An aspartate on a helix of the DUF4237 domain-containing protein from Bacillota gives this site its character: it meets both a tyrosine and an arginine of the starting nanobody (VHH), and has other acidic residues beside it. Neighbouring strands offer a mixture of hydrophobic and polar side chains. All structures and binding effects described here are inferred by computation, and none has been measured.

Target sequence: MSGGIRFNSPSKTAKSWQGKDDYPGIDDYVDVNMHKGDILYRGEPNGTEYFTTLDAIEDSGRNATTLFEGLQVKPHPIYGFRGQVSGYKFTKTVTVGYGQALANPQFGTGGLEQFYVPNVQKLIDKGILVLVETINLTK

Starting binder: QLQLVESGGGLVQAGGSLRLSCTASGSMYQSGWFRQGPGKEREFVASIYRRSGKAYYVDSVKGRFTISRDNAKNTLYLQMNSLKSEDTAVYYCAAKRSTLDTHFDHWGKGTRVTVSS

A model of the two together, with the target as the first chain:
Amino acid sequence: MSGGIRFNSPSKTAKSWQGKDDYPGIDDYVDVNMHKGDILYRGEPNGTEYFTTLDAIEDSGRNATTLFEGLQVKPHPIYGFRGQVSGYKFTKTVTVGYGQALANPQFGTGGLEQFYVPNVQKLIDKGILVLVETINLTK
Amino acid sequence: QLQLVESGGGLVQAGGSLRLSCTASGSMYQSGWFRQGPGKEREFVASIYRRSGKAYYVDSVKGRFTISRDNAKNTLYLQMNSLKSEDTAVYYCAAKRSTLDTHFDHWGKGTRVTVSS
């Protein structure tokens, strides 16, 4: 419970996963607050700490390739892109990293919003994130 | 071809308020405010989606700034309260015209905000 140990904000943490390996480009993440009732979406199955918005899903025409290339997500080498997204509602204020996926054009044209939500499973376990819907994506 | 014109900047005392406006020549799919302080790179301040009205803010302006829009007038607003010296910057309106735009490619010329202590 030492305040001096919290050195990385969510935006800095999101940047720290880039600049290496498959993601050599570093996106311009900033910290933003999600508020009670806000909903973010992540791909399923085996969802990560990276989320997007309903706006991004609708702008992609609910198409998996369009969505995940707009998020510059590396496809699985065998299974391709995830076929579902699940919506999670925040029950209280949480600081998250926010940016547009632009720095890794090898994975798609980008331009869609990405949110880095730290410690997702812990937030789910505490009831801070609650699953509220699942959206099927087309081909 | 989308034109964006900011207004409402000026000199204001710390703790004060300003309201910025940005009038667009057409509708904006997604729009926002960016700022560039002296000797700094341009940074995100706030954005808003036309369809949902959902807005996002950089943490440093949390609770002090409010972005809003009037879709009928193609106008974007930034209400800035409790201003601090670090809010001194040129503020830029930026937009994506349609869902086909992957980048904020439409920018105004900016309006200067100076916060004096």

Numbering runs sequentially along each chain rather than by an antibody scheme. The aspartate is target Asp59, and its partners are binder Tyr29, in the first complementarity-determining region (CDR1), and Arg51, in CDR2. Binder Phe44 and Tyr56 cover the strands around target Tyr98, while CDR3 reaches target Leu102 and Gly111. Each mutant is made from and compared with the running best, initially this starting binder.

## Mutant 1: positions 49 and 96

Together, the binder swaps p.Tyr49His and p.Lys96Ala are predicted to be harmful. Tyr49, in CDR2, rests against target Asp55 and Glu113 and hydrogen-bonds to the latter, while Lys96, in CDR3, bonds to the backbone of target Gly111. The mutant has no reliable modelled placement. Histidine lacks tyrosine's reach and alanine lacks lysine's amino group, so either swap could be responsible.

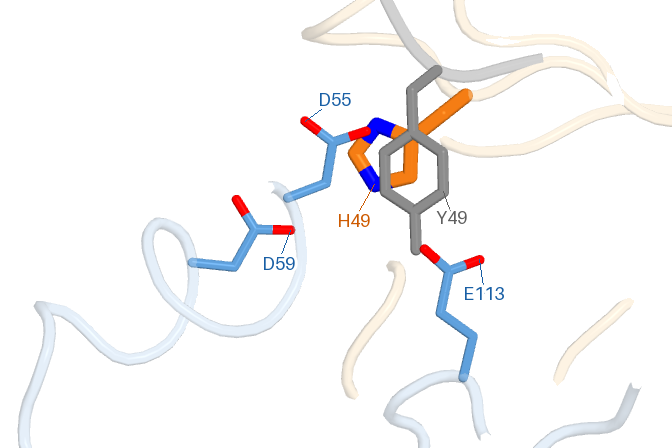
The p.Tyr49His swap, with the old side chain in gray, the new one in orange, and target Asp55, Asp59 and Glu113 in blue. Each close-up shows one of several predicted models, with close polar atoms joined by dashes; the discussion ignores those that don't recur across predictions.

## Mutant 2: positions 49 and 103

With p.Tyr49Ala and p.His103Glu, the nanobody is less likely to bind, by the model. Its position on the target is uncertain. Alanine removes the ring that meets target Asp55 and Glu113, and glutamate puts a charge where CDR3's His103 lies against hydrophobic target Leu102. Both are plausible costs, but they cannot be separated.

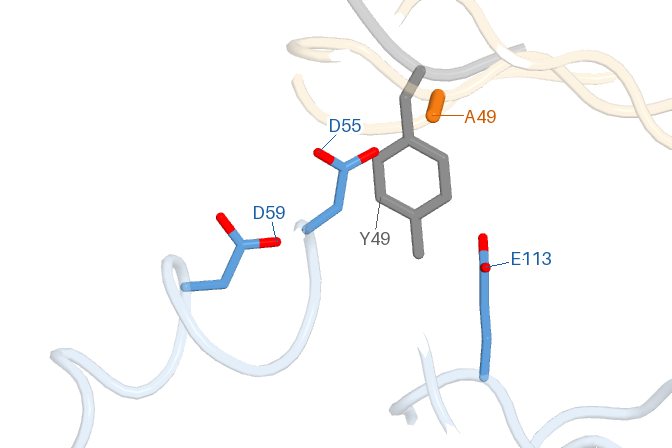
The p.Tyr49Ala swap beside target Asp55, Asp59 and Glu113.

## Mutant 3: position 51

The swap p.Arg51Glu is predicted to be strongly deleterious. Binder Arg51 forms salt bridges with target Asp55 and Asp59. Glutamate reverses the charge facing this acidic helix, so repulsion is a likely explanation, although no dependable complex emerges to confirm it.

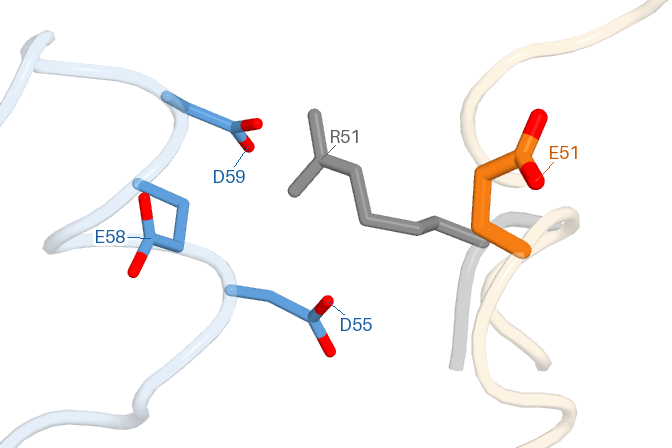
The p.Arg51Glu mutant laid onto the earlier design's pose, with target Asp55, Glu58 and Asp59.

## Mutant 4: position 51

At the same position, p.Arg51Tyr is predicted to be deleterious, though less so than glutamate. The new contacts are unresolved. A neutral ring would forfeit the salt bridges to the target's aspartates without repelling them, which may explain the smaller penalty.

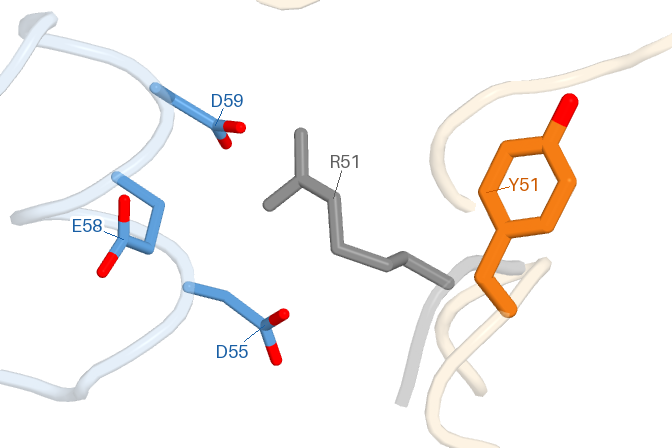
The p.Arg51Tyr mutant superimposed on the earlier design's pose, near target Asp55, Glu58 and Asp59.

## Mutant 5: position 52

By the model, p.Ser52Asn makes the nanobody far less likely to bind. Ser52, in CDR2, hydrogen-bonds to target Asp55, and the mutant cannot be placed with confidence. Asparagine can also donate a hydrogen bond, so the result suggests that the small size and short reach of serine matter.

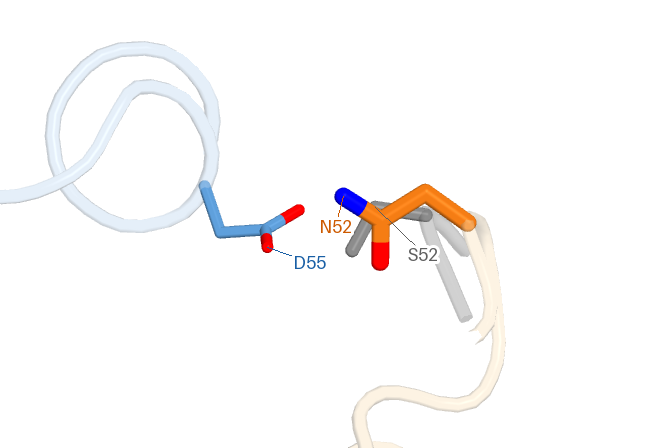
The p.Ser52Asn swap next to target Asp55.

## Mutant 6: position 56

The p.Tyr56Leu swap is predicted to be harmful. Binder Tyr56, at the far edge of CDR2, lies on a hydrophobic patch formed by target Met34, Tyr98 and Phe115. Leucine is also hydrophobic, but its shape may suit this surface less well. Without a trustworthy structure, that remains conjecture.

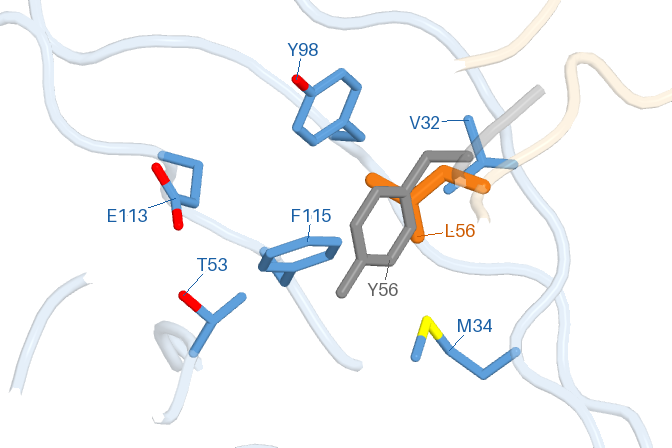
The p.Tyr56Leu swap among target Val32, Met34, Tyr98 and Phe115.

## Mutant 7: position 99

In CDR3, p.Thr99Ala is predicted to be strongly beneficial, and this mutant replaces the starting binder as the running best. Threonine only grazes target Asp59, whereas alanine sits against it. Binder Tyr29 also changes partners: it gives up its hydrogen bond to target Asp59, gains bonds to target Glu113 and the Ala56 backbone, and contacts target Asp55. Binder Gln30 loses its bond to target Glu113, and the binder's own Asp59 no longer rests on target Asp31.

The smaller, unbranched side chain probably lets the binder settle more closely against the helix. A swap can thus matter through contacts made by another loop.

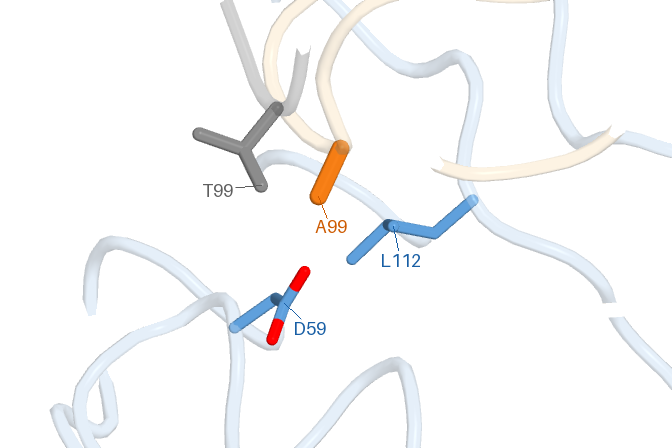
The p.Thr99Ala swap with target Asp59 and Leu112.

## Mutant 8: positions 103 and 104

The CDR3 pair p.His103Ala and p.Phe104Met is predicted to be helpful, and both swaps join Ala99 in the running best. Alanine keeps histidine's contact with target Leu102. Methionine only brushes target Gln100, against which phenylalanine is packed, and binder Gln30 gains a hydrogen bond to that glutamine. Removing the rings may make room for this bond, but neither swap can be credited alone.

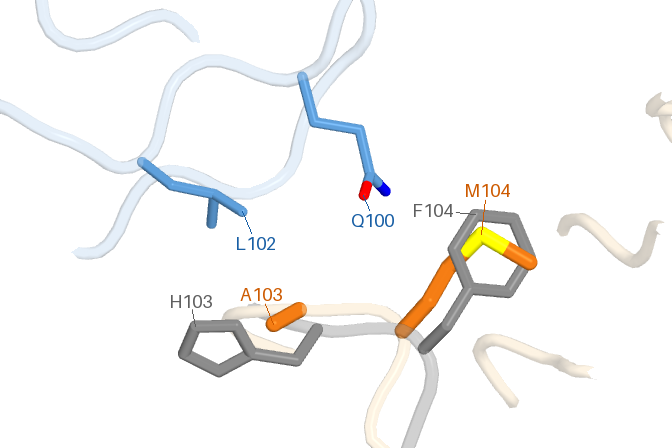
The p.His103Ala and p.Phe104Met swaps beside target Gln100 and Leu102.

## Mutant 9: position 51

The swap p.Arg51Lys is predicted to be very harmful. In the running best, Arg51 lies along target Asp55 and Glu58 and forms a salt bridge with target Asp59. Lysine preserves the charge, yet yields no convincing bound arrangement. Taken with the glutamate and tyrosine mutants, this suggests that the helix favors arginine's length and broad guanidinium group as well as its charge.

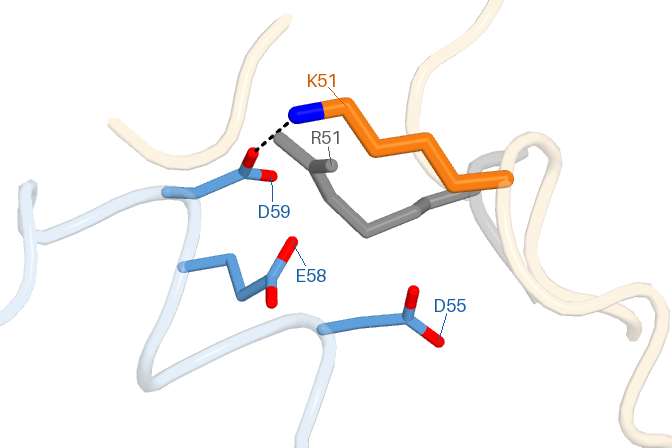
The p.Arg51Lys swap with target Asp55, Glu58 and Asp59.

## Mutant 10: positions 29 and 56

A mutant carrying p.Tyr29Arg and p.Tyr56Arg is far less likely to bind, by the model. Binder Tyr29 nestles among target Asp55, Asp59 and Glu113, while Tyr56 now covers target Val32 as well as Met34, Tyr98 and Phe115. Neither arginine can be located reliably. The first may fail to reproduce the ring's fit, and the second would bring charge to a hydrophobic patch, but their shares of the loss are unknown.

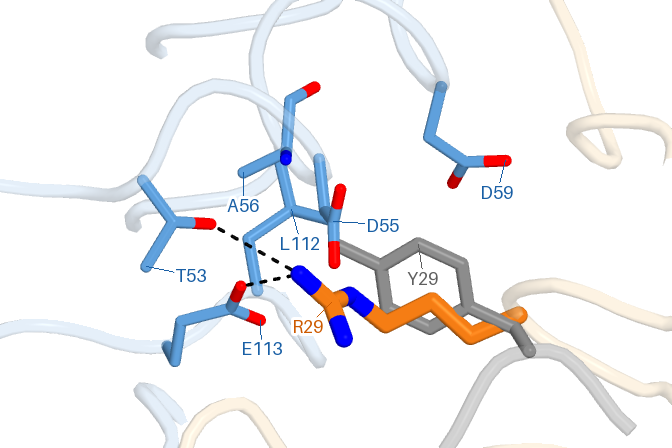
The p.Tyr29Arg swap among target Asp55, Ala56, Asp59 and Glu113.

## Mutant 11: positions 47 and 49

Combining p.Ser47Phe with p.Tyr49Asn is predicted to be strongly deleterious. In the running best, Ser47 and Tyr49 both hydrogen-bond to target Tyr98, and Tyr49 also leans on target Asp55 and Glu113. The mutant's binding geometry is unclear. Phenylalanine adds bulk without a hydroxyl and asparagine shortens the reach, so crowding, lost contacts or both may be involved.

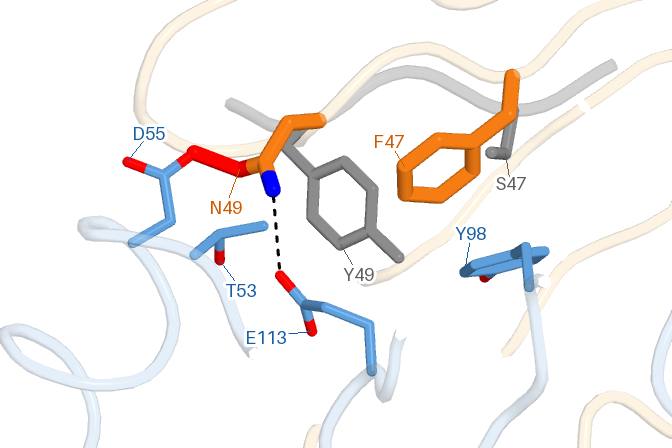
The p.Tyr49Asn and p.Ser47Phe swaps near target Thr53, Asp55, Tyr98 and Glu113.

## Mutant 12: position 100

The CDR3 swap p.Leu100Tyr is predicted to be very harmful. Leucine makes only glancing contact with target Asp59 and Thr66, whereas tyrosine presses against target Thr66, Gly70 and Leu112. These contacts do not explain the loss, and they show that fuller packing need not improve a prediction.

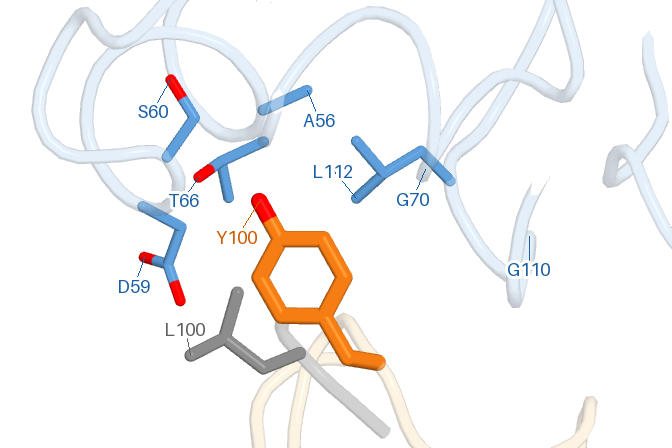
The p.Leu100Tyr swap with target Asp59, Thr66, Gly70 and Leu112.

## Mutant 13: positions 51 and 99

The swaps p.Arg51Tyr and p.Ala99Lys leave the nanobody far less likely to bind, by the model. Both original residues meet target Asp59, and no credible placement is found once they are replaced. Tyrosine at 51 is already unfavorable alone in the starting binder. Lysine at 99 could in principle supply the missing charge, but may be too large for the space. Its own effect is not isolated.

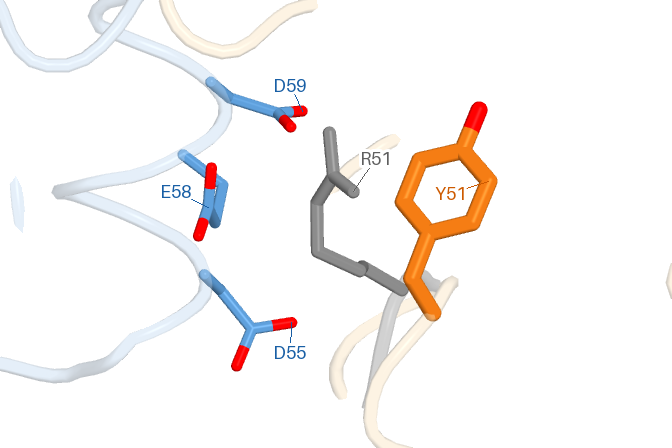
The p.Arg51Tyr swap, with the mutant laid onto the earlier design's pose beside target Asp55, Glu58 and Asp59.

## Mutant 14: position 56

The p.Tyr56Ile swap is predicted to be neutral, and the running best keeps tyrosine. Isoleucine retains contact with target Val32, Tyr98 and Phe115, but not Met34. Elsewhere, binder Arg51 gains a backbone hydrogen bond to target Asp55, binder Gln30 loses its bond to target Gln100, and binder Phe44 leaves target Val30.

An aromatic ring therefore appears dispensable here. The contrast with leucine may reflect the different branching of the two side chains, although leucine is tested in an earlier background.

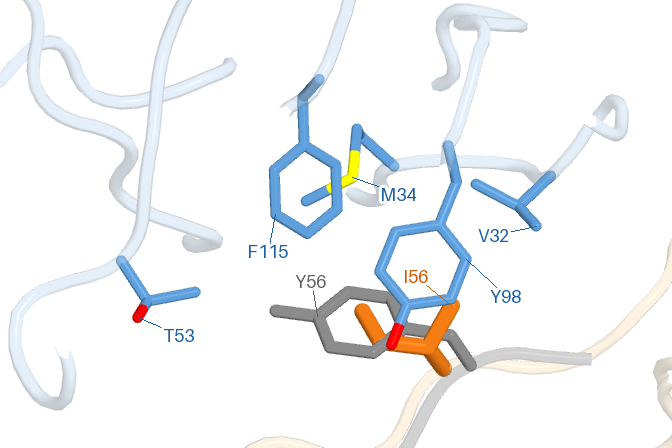
The p.Tyr56Ile swap among target Val32, Met34, Tyr98 and Phe115.

## Mutant 15: positions 102 and 104

Together, p.Thr102Asp and p.Met104Phe are predicted to be strongly deleterious. Binder Thr102 skims target Leu102, Thr109, Gly110 and Gly111, and binder Met104 lightly touches target Gln100. The mutant's contacts cannot be assigned. Aspartate would find no positive partner among these residues, and phenylalanine undoes part of an earlier favorable pair, so either may contribute.

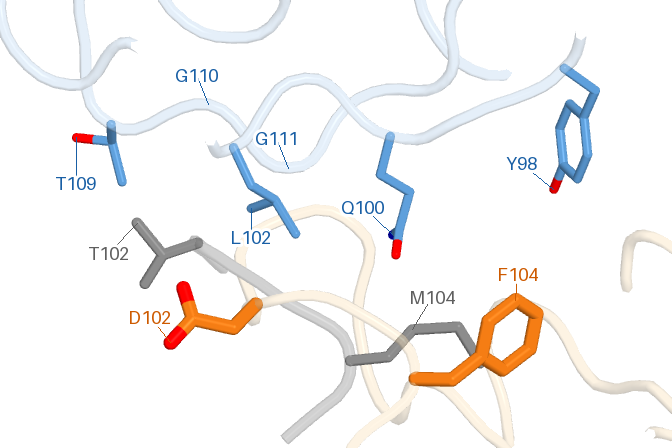
The p.Thr102Asp and p.Met104Phe swaps near target Gln100, Leu102, Thr109, Gly110 and Gly111.

## Mutant 16: position 29

With p.Tyr29Lys, the nanobody is far less likely to bind, by the model. Besides lying among acidic side chains, binder Tyr29 hydrogen-bonds to target Glu113 and the Ala56 backbone. The lysine mutant finds no well-defined position. A positive charge apparently cannot replace the rigid ring and its hydroxyl, a reading consistent with the earlier mutant bearing arginine here.

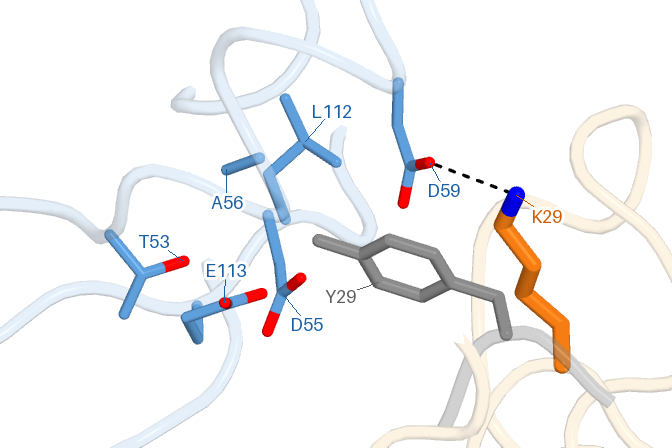
The p.Tyr29Lys swap among target Asp55, Ala56, Asp59 and Glu113.

## Mutant 17: position 102

The swap p.Thr102Leu is predicted to be harmful. Threonine's light contacts around target Gly110 and Gly111 give way to firmer packing against target Thr109 alone. A small, uncharged polar residue may suit this glycine-rich stretch better, although the contacts do not settle the cause.

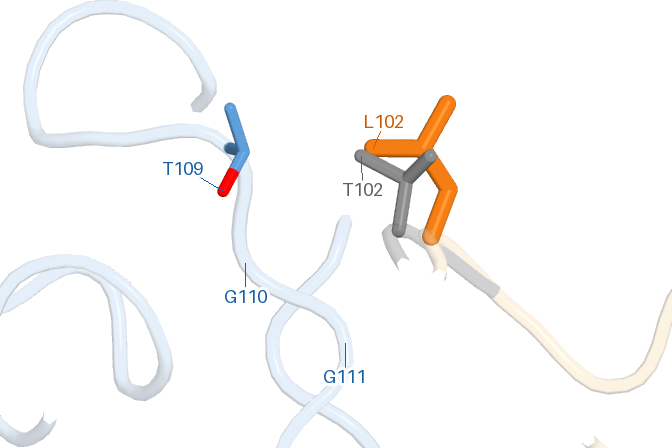
The p.Thr102Leu swap beside target Thr109, Gly110 and Gly111.

## The overall best and the target's preferences

The best design is mutant 8, which carries p.Thr99Ala, p.His103Ala and p.Phe104Met. By the model, it is far more likely to bind than the starting nanobody, and its interface is predicted with moderate confidence.

Final binder: QLQLVESGGGLVQAGGSLRLSCTASGSMYQSGWFRQGPGKEREFVASIYRRSGKAYYVDSVKGRFTISRDNAKNTLYLQMNSLKSEDTAVYYCAAKRSALDTAMDHWGKGTRVTVSS

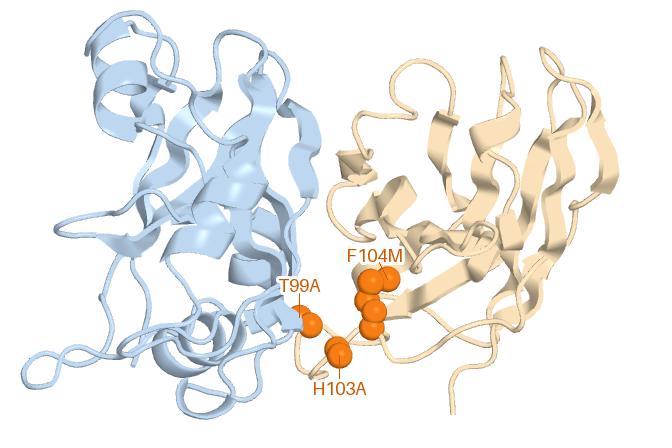
The whole final complex, with the target in pale blue, the binder in pale orange, and side chains that differ from the start as orange spheres.

At the target's acidic helix, the predictions favor tyrosine at binder position 29, arginine at 51, serine at 52 and a small alanine at 99. Shape and hydrogen-bond geometry appear to matter alongside charge, since lysine replaces neither Tyr29 nor Arg51, and asparagine does not replace Ser52.

On the strands, the favored design surrounds target Tyr98 with hydrogen bonds from binder Gln30, Ser47 and Tyr49, and with hydrophobic contact from binder Phe44 and position 56, where tyrosine or isoleucine serves. Binder Lys54 pairs with target Asp38, and binder Lys96 bonds to the backbone of target Gly111. Of these positions, only 56 is varied alone, so the others' roles rest mainly on modelled contacts.

In CDR3, the predictions favor keeping Leu100 and Thr102, with Ala103 and Met104 taken as a pair. They disfavor added bulk at 100 or 102, leucine at 56, and a negative charge at 51 facing the acidic helix.